# Reshaping a minibinder against a bacterial acylphosphatase

The starting design was a small helical protein, lying with its third and fourth helices against our target, a bacterial acylphosphatase.

The target: MDLERRQVFYSGRVQGVGFRYTTRKIANNYAVTGFVQNLPDGRVELNVEGTTEELQAFLQAIDERLANCIRSTAVDRRPPTGEFHTFRIRH

The starting binder: SSEELIEEIREKLEEALERLKEKKKLSEEESEEAEKPLKKLVEVSQDDPENALALINEVFEDTDDPEEIYEDLIDIAQDFEDRRVRDLREAAAQ

The two are predicted to dock like this:
Amino acid sequence: MDLERRQVFYSGRVQGVGFRYTTRKIANNYAVTGFVQNLPDGRVELNVEGTTEELQAFLQAIDERLANCIRSTAVDRRPPTGEFHTFRIRH
Amino acid sequence: SSEELIEEIREKLEEALERLKEKKKLSEEESEEAEKPLKKLVEVSQDDPENALALINEVFEDTDDPEEIYEDLIDIAQDFEDRRVRDLREAAAQ
């Protein structure tokens, strides 16, 4: 299983609701690395690396837990870099 | 009521600070500095006290480590502050 990367943008009522904290806590249950951050335009950006199976399960868990604040999600597949060693909140 | 929720939030944050002080043996000056972001969290919790309390309770449920609790609370405070700052900037720009 090779490393993959996803860049995800969440829109909706996603800032000021604990989205980054909740995403990091969810990430602790999966073999994923990367970061989550608030963007100045009101979106939340997620960059995450892992196997296909771990990424799919992780992203599904986010969607299920935070469904009530997410209005839309944009997912982009990116080349992995292997640069991340943990999952962190970026400020 | 909102007043009851805010008081419960304040009590939880005081508990977090006391655990941190005991664990790290903070000086009075260090304790005052550590308290400032928690006071900010109380302030920014006013916008949605039910959500704020739920998140704070989750932090305490997830770990007993005072340093982890404190760091998670600061992350939540920053998230709430980011939203508040953006809202204020947008209001001022119209």

Nobody measured binding here; every structure and outcome was a computed prediction.

The binder's Leu55, Glu58, Val59 and Ile76 gathered around Tyr21 on a target helix, while its acidic side chains paired with nearby Arg20, Arg24 and Lys25. Binder residues Asp79, Phe80 and Arg83 met the target loop from Gln15 to Gly18. Each round made replacements in the binder's best version so far, which we'll call the template.

## Phe80→Gln

With Gln at position 80, in helix 4, predicted affinity fell. Phe had rested against the target's Gly16 and Val17, whereas Gln only grazed Gly16. Binder Asn51 gained a hydrogen bond, but Ile76 left target Tyr21. This spot seemed to prefer a nonpolar side chain.

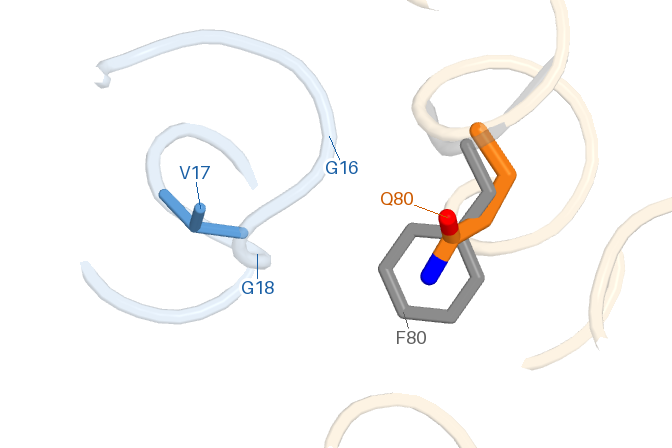
Phe80→Gln beside Gly16, Val17 and Gly18, with the old side chain gray, the new one orange and target residues blue. Throughout, dashed lines are the polar contacts of just the one model drawn; only those that persist from model to model count as bonds in the text.

## Val59→Leu

Val59→Leu against the template: a large predicted advantage to the template. Both residues packed from helix 3 onto the target's Tyr21, so the contacts offered no explanation. Perhaps the longer Leu crowded a snug space.

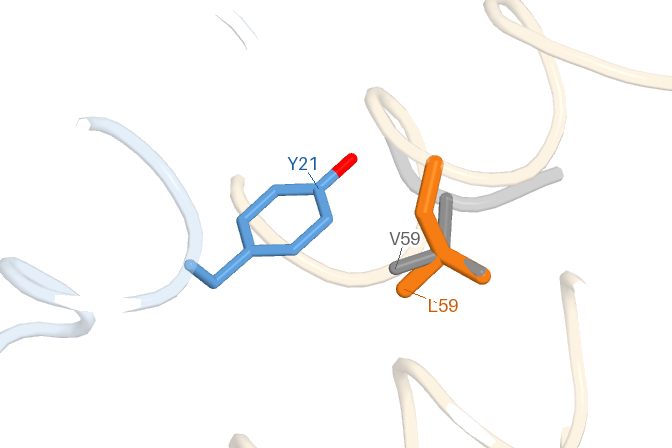
Val59→Leu beside target Tyr21.

## Asp79→Pro

For Asp79→Pro, we expected far weaker binding than the template's. Asp79 had hydrogen-bonded to the target's Asn38 and the backbone of Gly16, Val17 and Gly18; the variant could not be placed reliably. Proline cannot reproduce those side-chain bonds and may also have distorted helix 4.

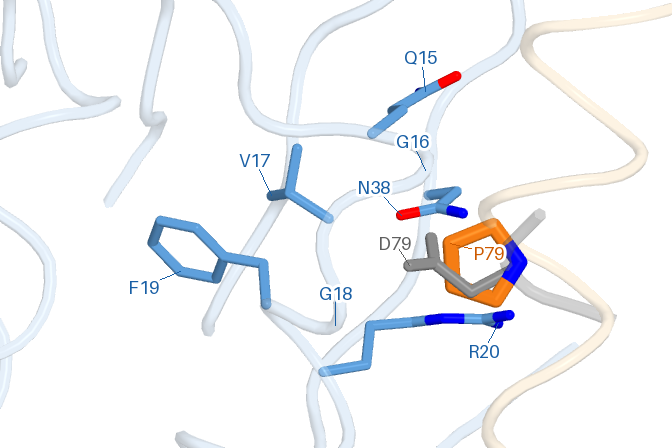
Asp79→Pro laid onto the earlier pose, beside target Gln15 through Arg20 and Asn38.

## Asp87→Glu

When Asp87→Glu was applied, modelled binding went up. Neither residue held a lasting target contact, but binder Arg83 gained a hydrogen bond to the target's Gly16 backbone, and Arg86 one to Gln15. Glu suits helices better and may have steadied this stretch of helix 4. The variant became the template.

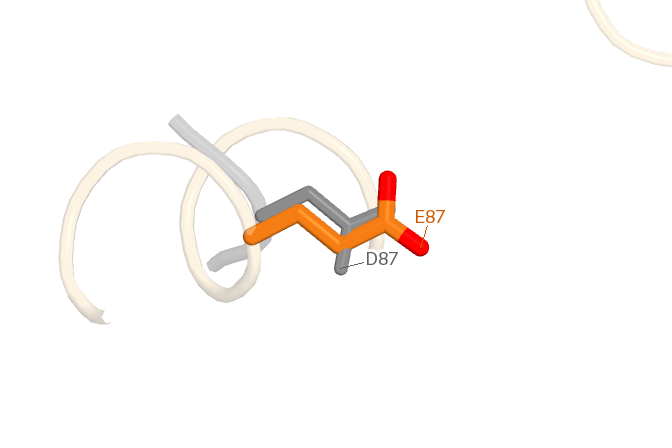
Asp87→Glu, with no target residue near enough to draw.

## Glu58→Leu, Asp79→Glu and Phe80→Trp

With these replacements together, predicted affinity fell steeply. Leu58 lay against the target's Tyr21 and Lys25, and Trp80 still met Gly16. Glu79 gained a salt bridge to Arg20 but lost the backbone bonds to Val17 and Gly18. The longer acid may have fitted the loop poorly, though the blame could not be separated.

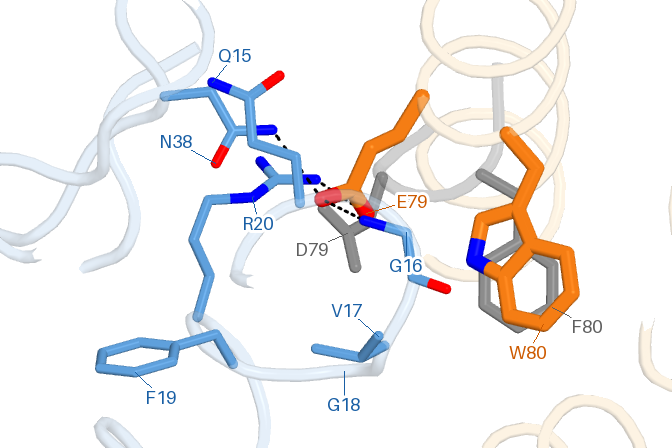
Asp79→Glu and Phe80→Trp beside target Gln15 through Arg20 and Asn38.

## Leu55→Ile

Leu55→Ile against the template, in predicted binding: about a tie. This helix 3 side chain shifted from the target's Gly18 to Val17, apparently trading one nonpolar contact for a comparable one. The template kept Leu.

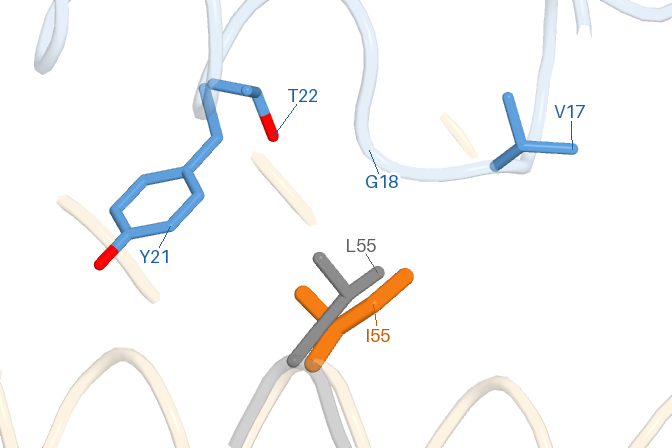
Leu55→Ile beside target Val17, Gly18, Tyr21 and Thr22.

## Asp72→Asn, Ile76→Leu and Asp82→Asn

For this variant, we expected much weaker binding. No dependable arrangement of the complex emerged. The replacements removed the charges pairing Asp72 with the target's Arg24 and Lys25, and Asp82 with Arg20, while reshaping a side chain against Tyr21. Any of these helix 4 changes could have contributed.

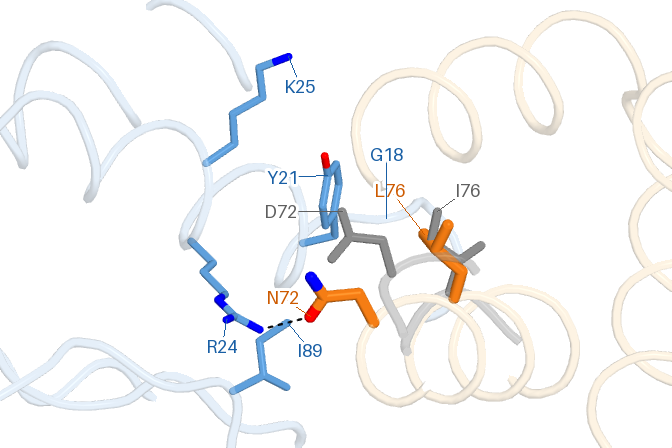
Asp72→Asn and Ile76→Leu beside target Gly18, Tyr21, Arg24, Lys25 and Ile89.

## Asn51→Ala

When Asn51→Ala was applied, computed binding went down. From helix 3, Asn had only brushed the target's Gly16 and Val17, and Ala made no lasting contact. Since Asn51 had hydrogen-bonded to the Gly16 backbone in some variants, its amide probably offered something a methyl group could not.

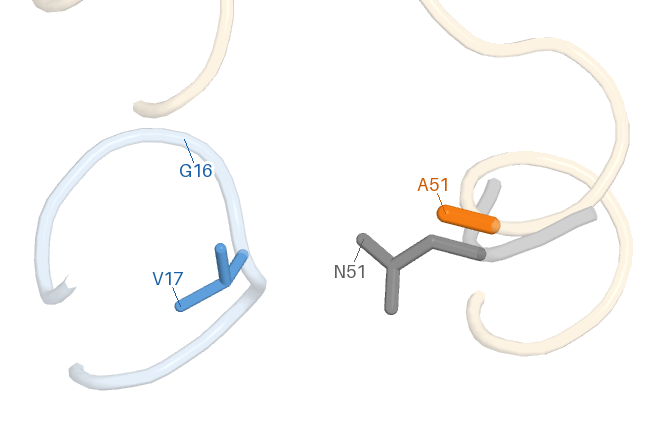
Asn51→Ala beside target Gly16 and Val17.

## Asp72→Lys

With Lys at position 72, predicted affinity dropped sharply. Packing against the target's Tyr21 survived, but the salt bridges to Arg24 and Lys25 disappeared. A positive charge facing those positive residues was probably repelled.

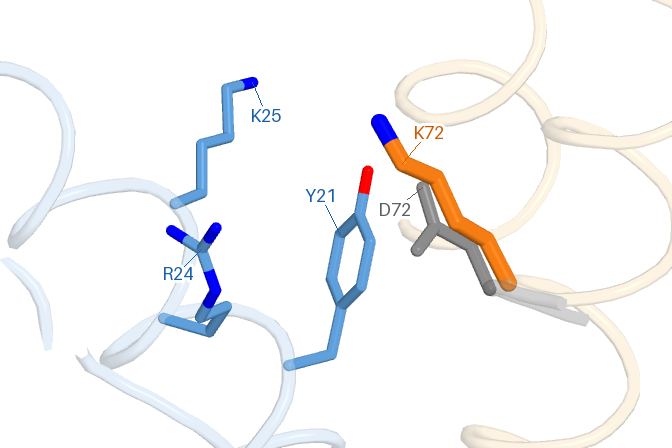
Asp72→Lys beside target Tyr21, Arg24 and Lys25.

## Leu55→Pro, Asp62→Leu and Phe80→Tyr

This combination against the template: the template won by a wide predicted margin. The variant's position on the target was uncertain. Proline could have disrupted helix 3, Leu62 could not keep Asp's salt bridge to target Lys25, and Tyr80 added a hydroxyl near Gly16. Their separate effects remained unknown.

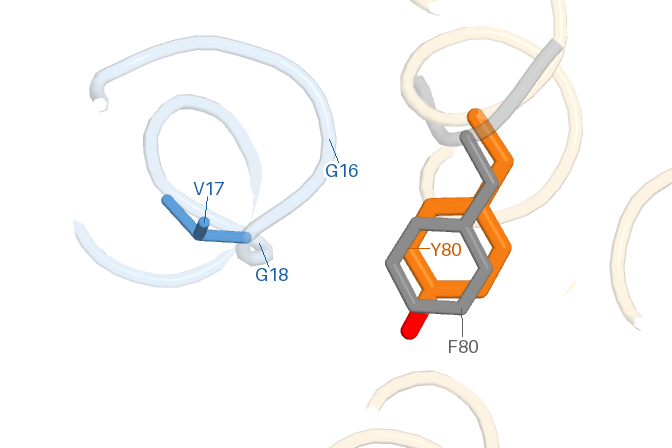
Phe80→Tyr beside target Gly16, Val17 and Gly18.

## Leu55→Ile, Asp79→Ser and Arg83→Phe

For these replacements, we expected binding far below the template's. Again, no convincing placement emerged. Ile55 had been tolerated alone, so suspicion fell on the others: Ser79 was probably too short to reproduce Asp's bonds to the target loop, and Phe83 lacked Arg's means of bonding to Gly16.

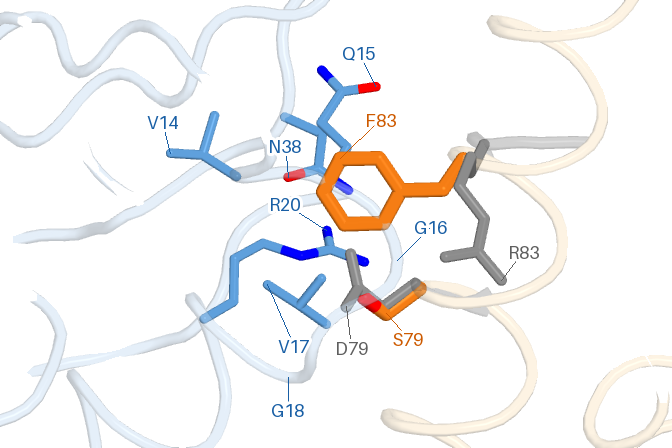
Asp79→Ser and Arg83→Phe laid onto the earlier pose, beside target Val14 through Gly18, Arg20 and Asn38.

## Glu15→Ser, Lys24→Glu and Asp72→Asn

When these were applied, modelled binding went up. Binder positions 15 and 24, in helix 1, made no steady target contact before or after. Asn72 stayed against the target's Tyr21 and exchanged Asp's salt bridges for a hydrogen bond to Arg24, while binder Asp62 gained one to Tyr21. Position 72 evidently did not need a charge, although no single replacement could be credited. All three entered the template.

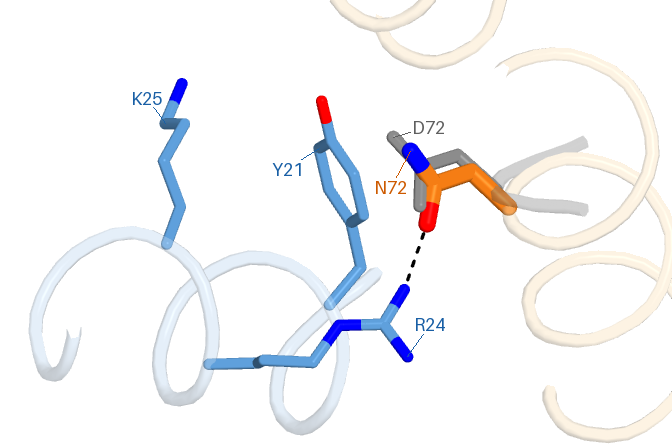
Asp72→Asn beside target Tyr21, Arg24 and Lys25.

## Glu58→Asn, Asp62→Glu and Gln78→Asn

With this set, predicted affinity fell a long way. Asn58 and Glu62 only skimmed the target's Tyr21 and Lys25, losing the salt bridges to Lys25. Asn78 still met His91, but binder Asp75 lost its hydrogen bond there. Glu62 had kept its charge, suggesting that geometry mattered too.

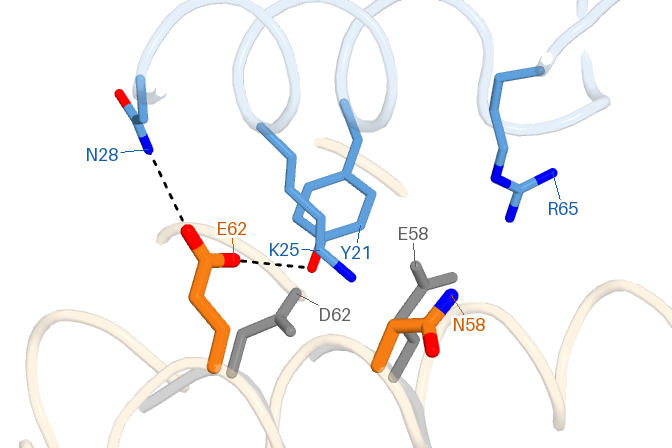
Glu58→Asn and Asp62→Glu beside target Tyr21, Lys25, Asn28 and Arg65.

## Arg83→Tyr

Arg83→Tyr against the template: the prediction favored the template. Tyr preserved packing against the target's Gln15 and Gly16 but lacked the hydrogen bond to the Gly16 backbone, and binder Glu58 slipped off Tyr21. Covering the loop was apparently only part of Arg's contribution.

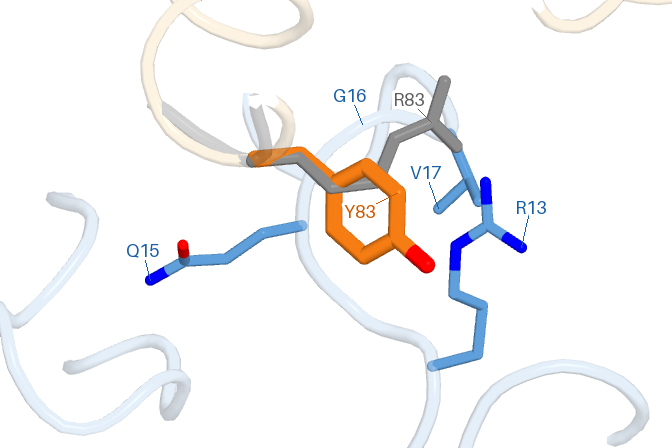
Arg83→Tyr beside target Arg13, Gln15, Gly16 and Val17.

## Glu58→Asp

For Glu58→Asp, we expected much weaker binding. Asp kept the salt bridge to the target's Lys25 and hydrogen-bonded to Tyr21 instead of packing on it. Meanwhile, binder Asp62 lost its hydrogen bond to Tyr21 and salt bridge to Lys25. Shortening one acid seemed to have unsettled its neighbor.

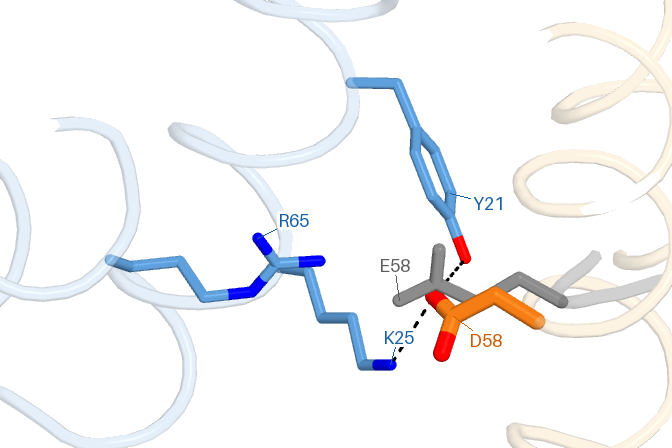
Glu58→Asp beside target Tyr21, Lys25 and Arg65.

## Phe80→Leu

When Phe80→Leu was applied, computed binding went up. Leu kept the contact with the target's Gly16, and binder Leu55 now reached Val17. A smaller, still nonpolar side chain may have let the loop settle closer. Leu80 joined the template.

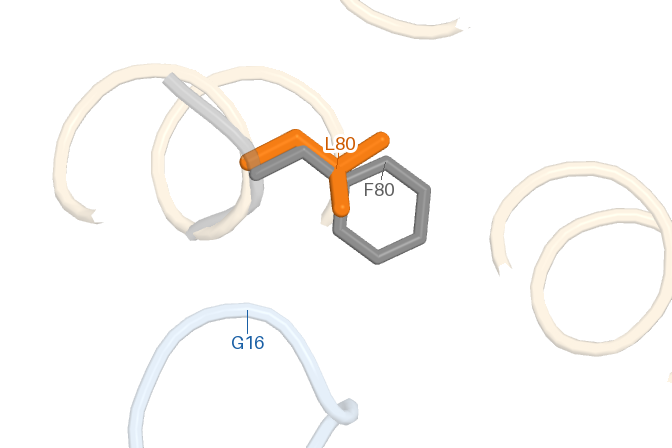
Phe80→Leu beside target Gly16.

## Asn72→Tyr

With Tyr at position 72, predicted affinity fell. The ring lay against the target's Tyr21 and Arg24, but the hydrogen bond to Arg24 was gone, as was binder Asp75's to His91. The extra bulk apparently did not repay those losses.

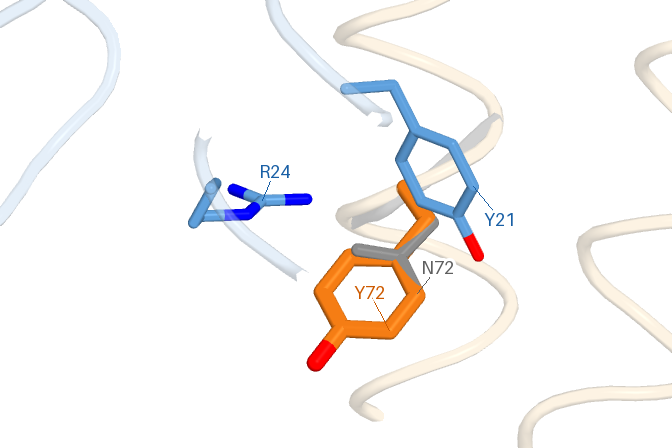
Asn72→Tyr beside target Tyr21 and Arg24.

## Lys23→Arg, Ala54→Glu and Leu80→Gln

This variant against the template: a large predicted advantage to the template. Binder positions 23, in helix 1, and 54, in helix 3, had no persistent target contact either way. Gln80 traded packing on target Gly16 for a hydrogen bond to its backbone. That echoed Gln's earlier setback, though the other replacements may have contributed.

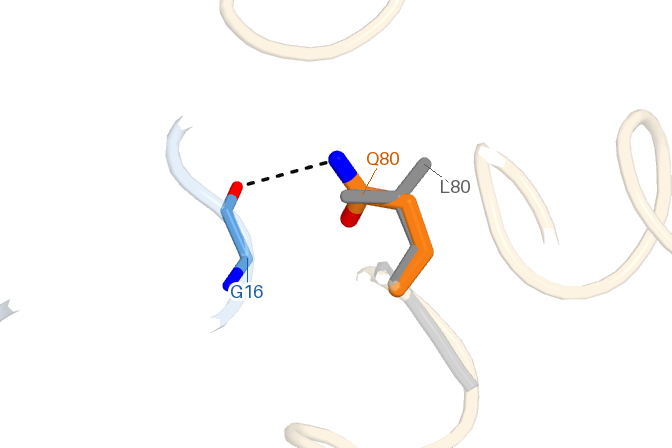
Leu80→Gln beside target Gly16.

## What this target wants

The best design carried Glu15→Ser, Lys24→Glu, Asp72→Asn, Phe80→Leu and Asp87→Glu. It was predicted to bind far better than the starting design, with a confidently modelled interface.

Its sequence: SSEELIEEIREKLESALERLKEKEKLSEEESEEAEKPLKKLVEVSQDDPENALALINEVFEDTDDPEEIYENLIDIAQDLEDRRVRELREAAAQ

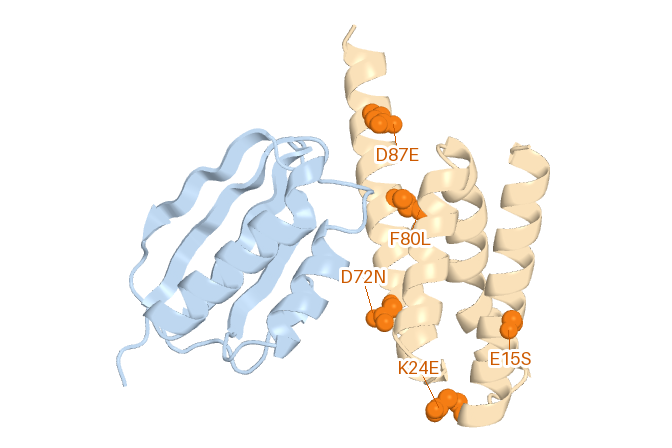
The final complex, with the target pale blue, the binder pale orange and side chains differing from the start as orange spheres.

At the target's Gln15 to Gly18 loop, the predictions favored binder Asp79 for bonding to the backbone, supported by Asn51 and Arg83. Beside them, they favored moderately sized nonpolar side chains: Leu at 80, and Leu or Ile at 55.

Around the target's Tyr21, Arg24 and Lys25, they favored Val at binder position 59, the longer acid Glu at 58, and a small polar residue at 72. The best design also retained Ile76 against Tyr21, Asp62 against Lys25, Asp75 against Arg24, Gln78 against His91 and Asp82 against Arg20, though none was tested alone. Glu87 was favored even without a direct contact.

The predictions argued against Lys or Tyr at 72, Gln at 80, Tyr at 83 and proline in the contacting helices. They also warned against assuming that similar residues were interchangeable: a single methylene added at 59 or removed at 58 cost a great deal of predicted affinity.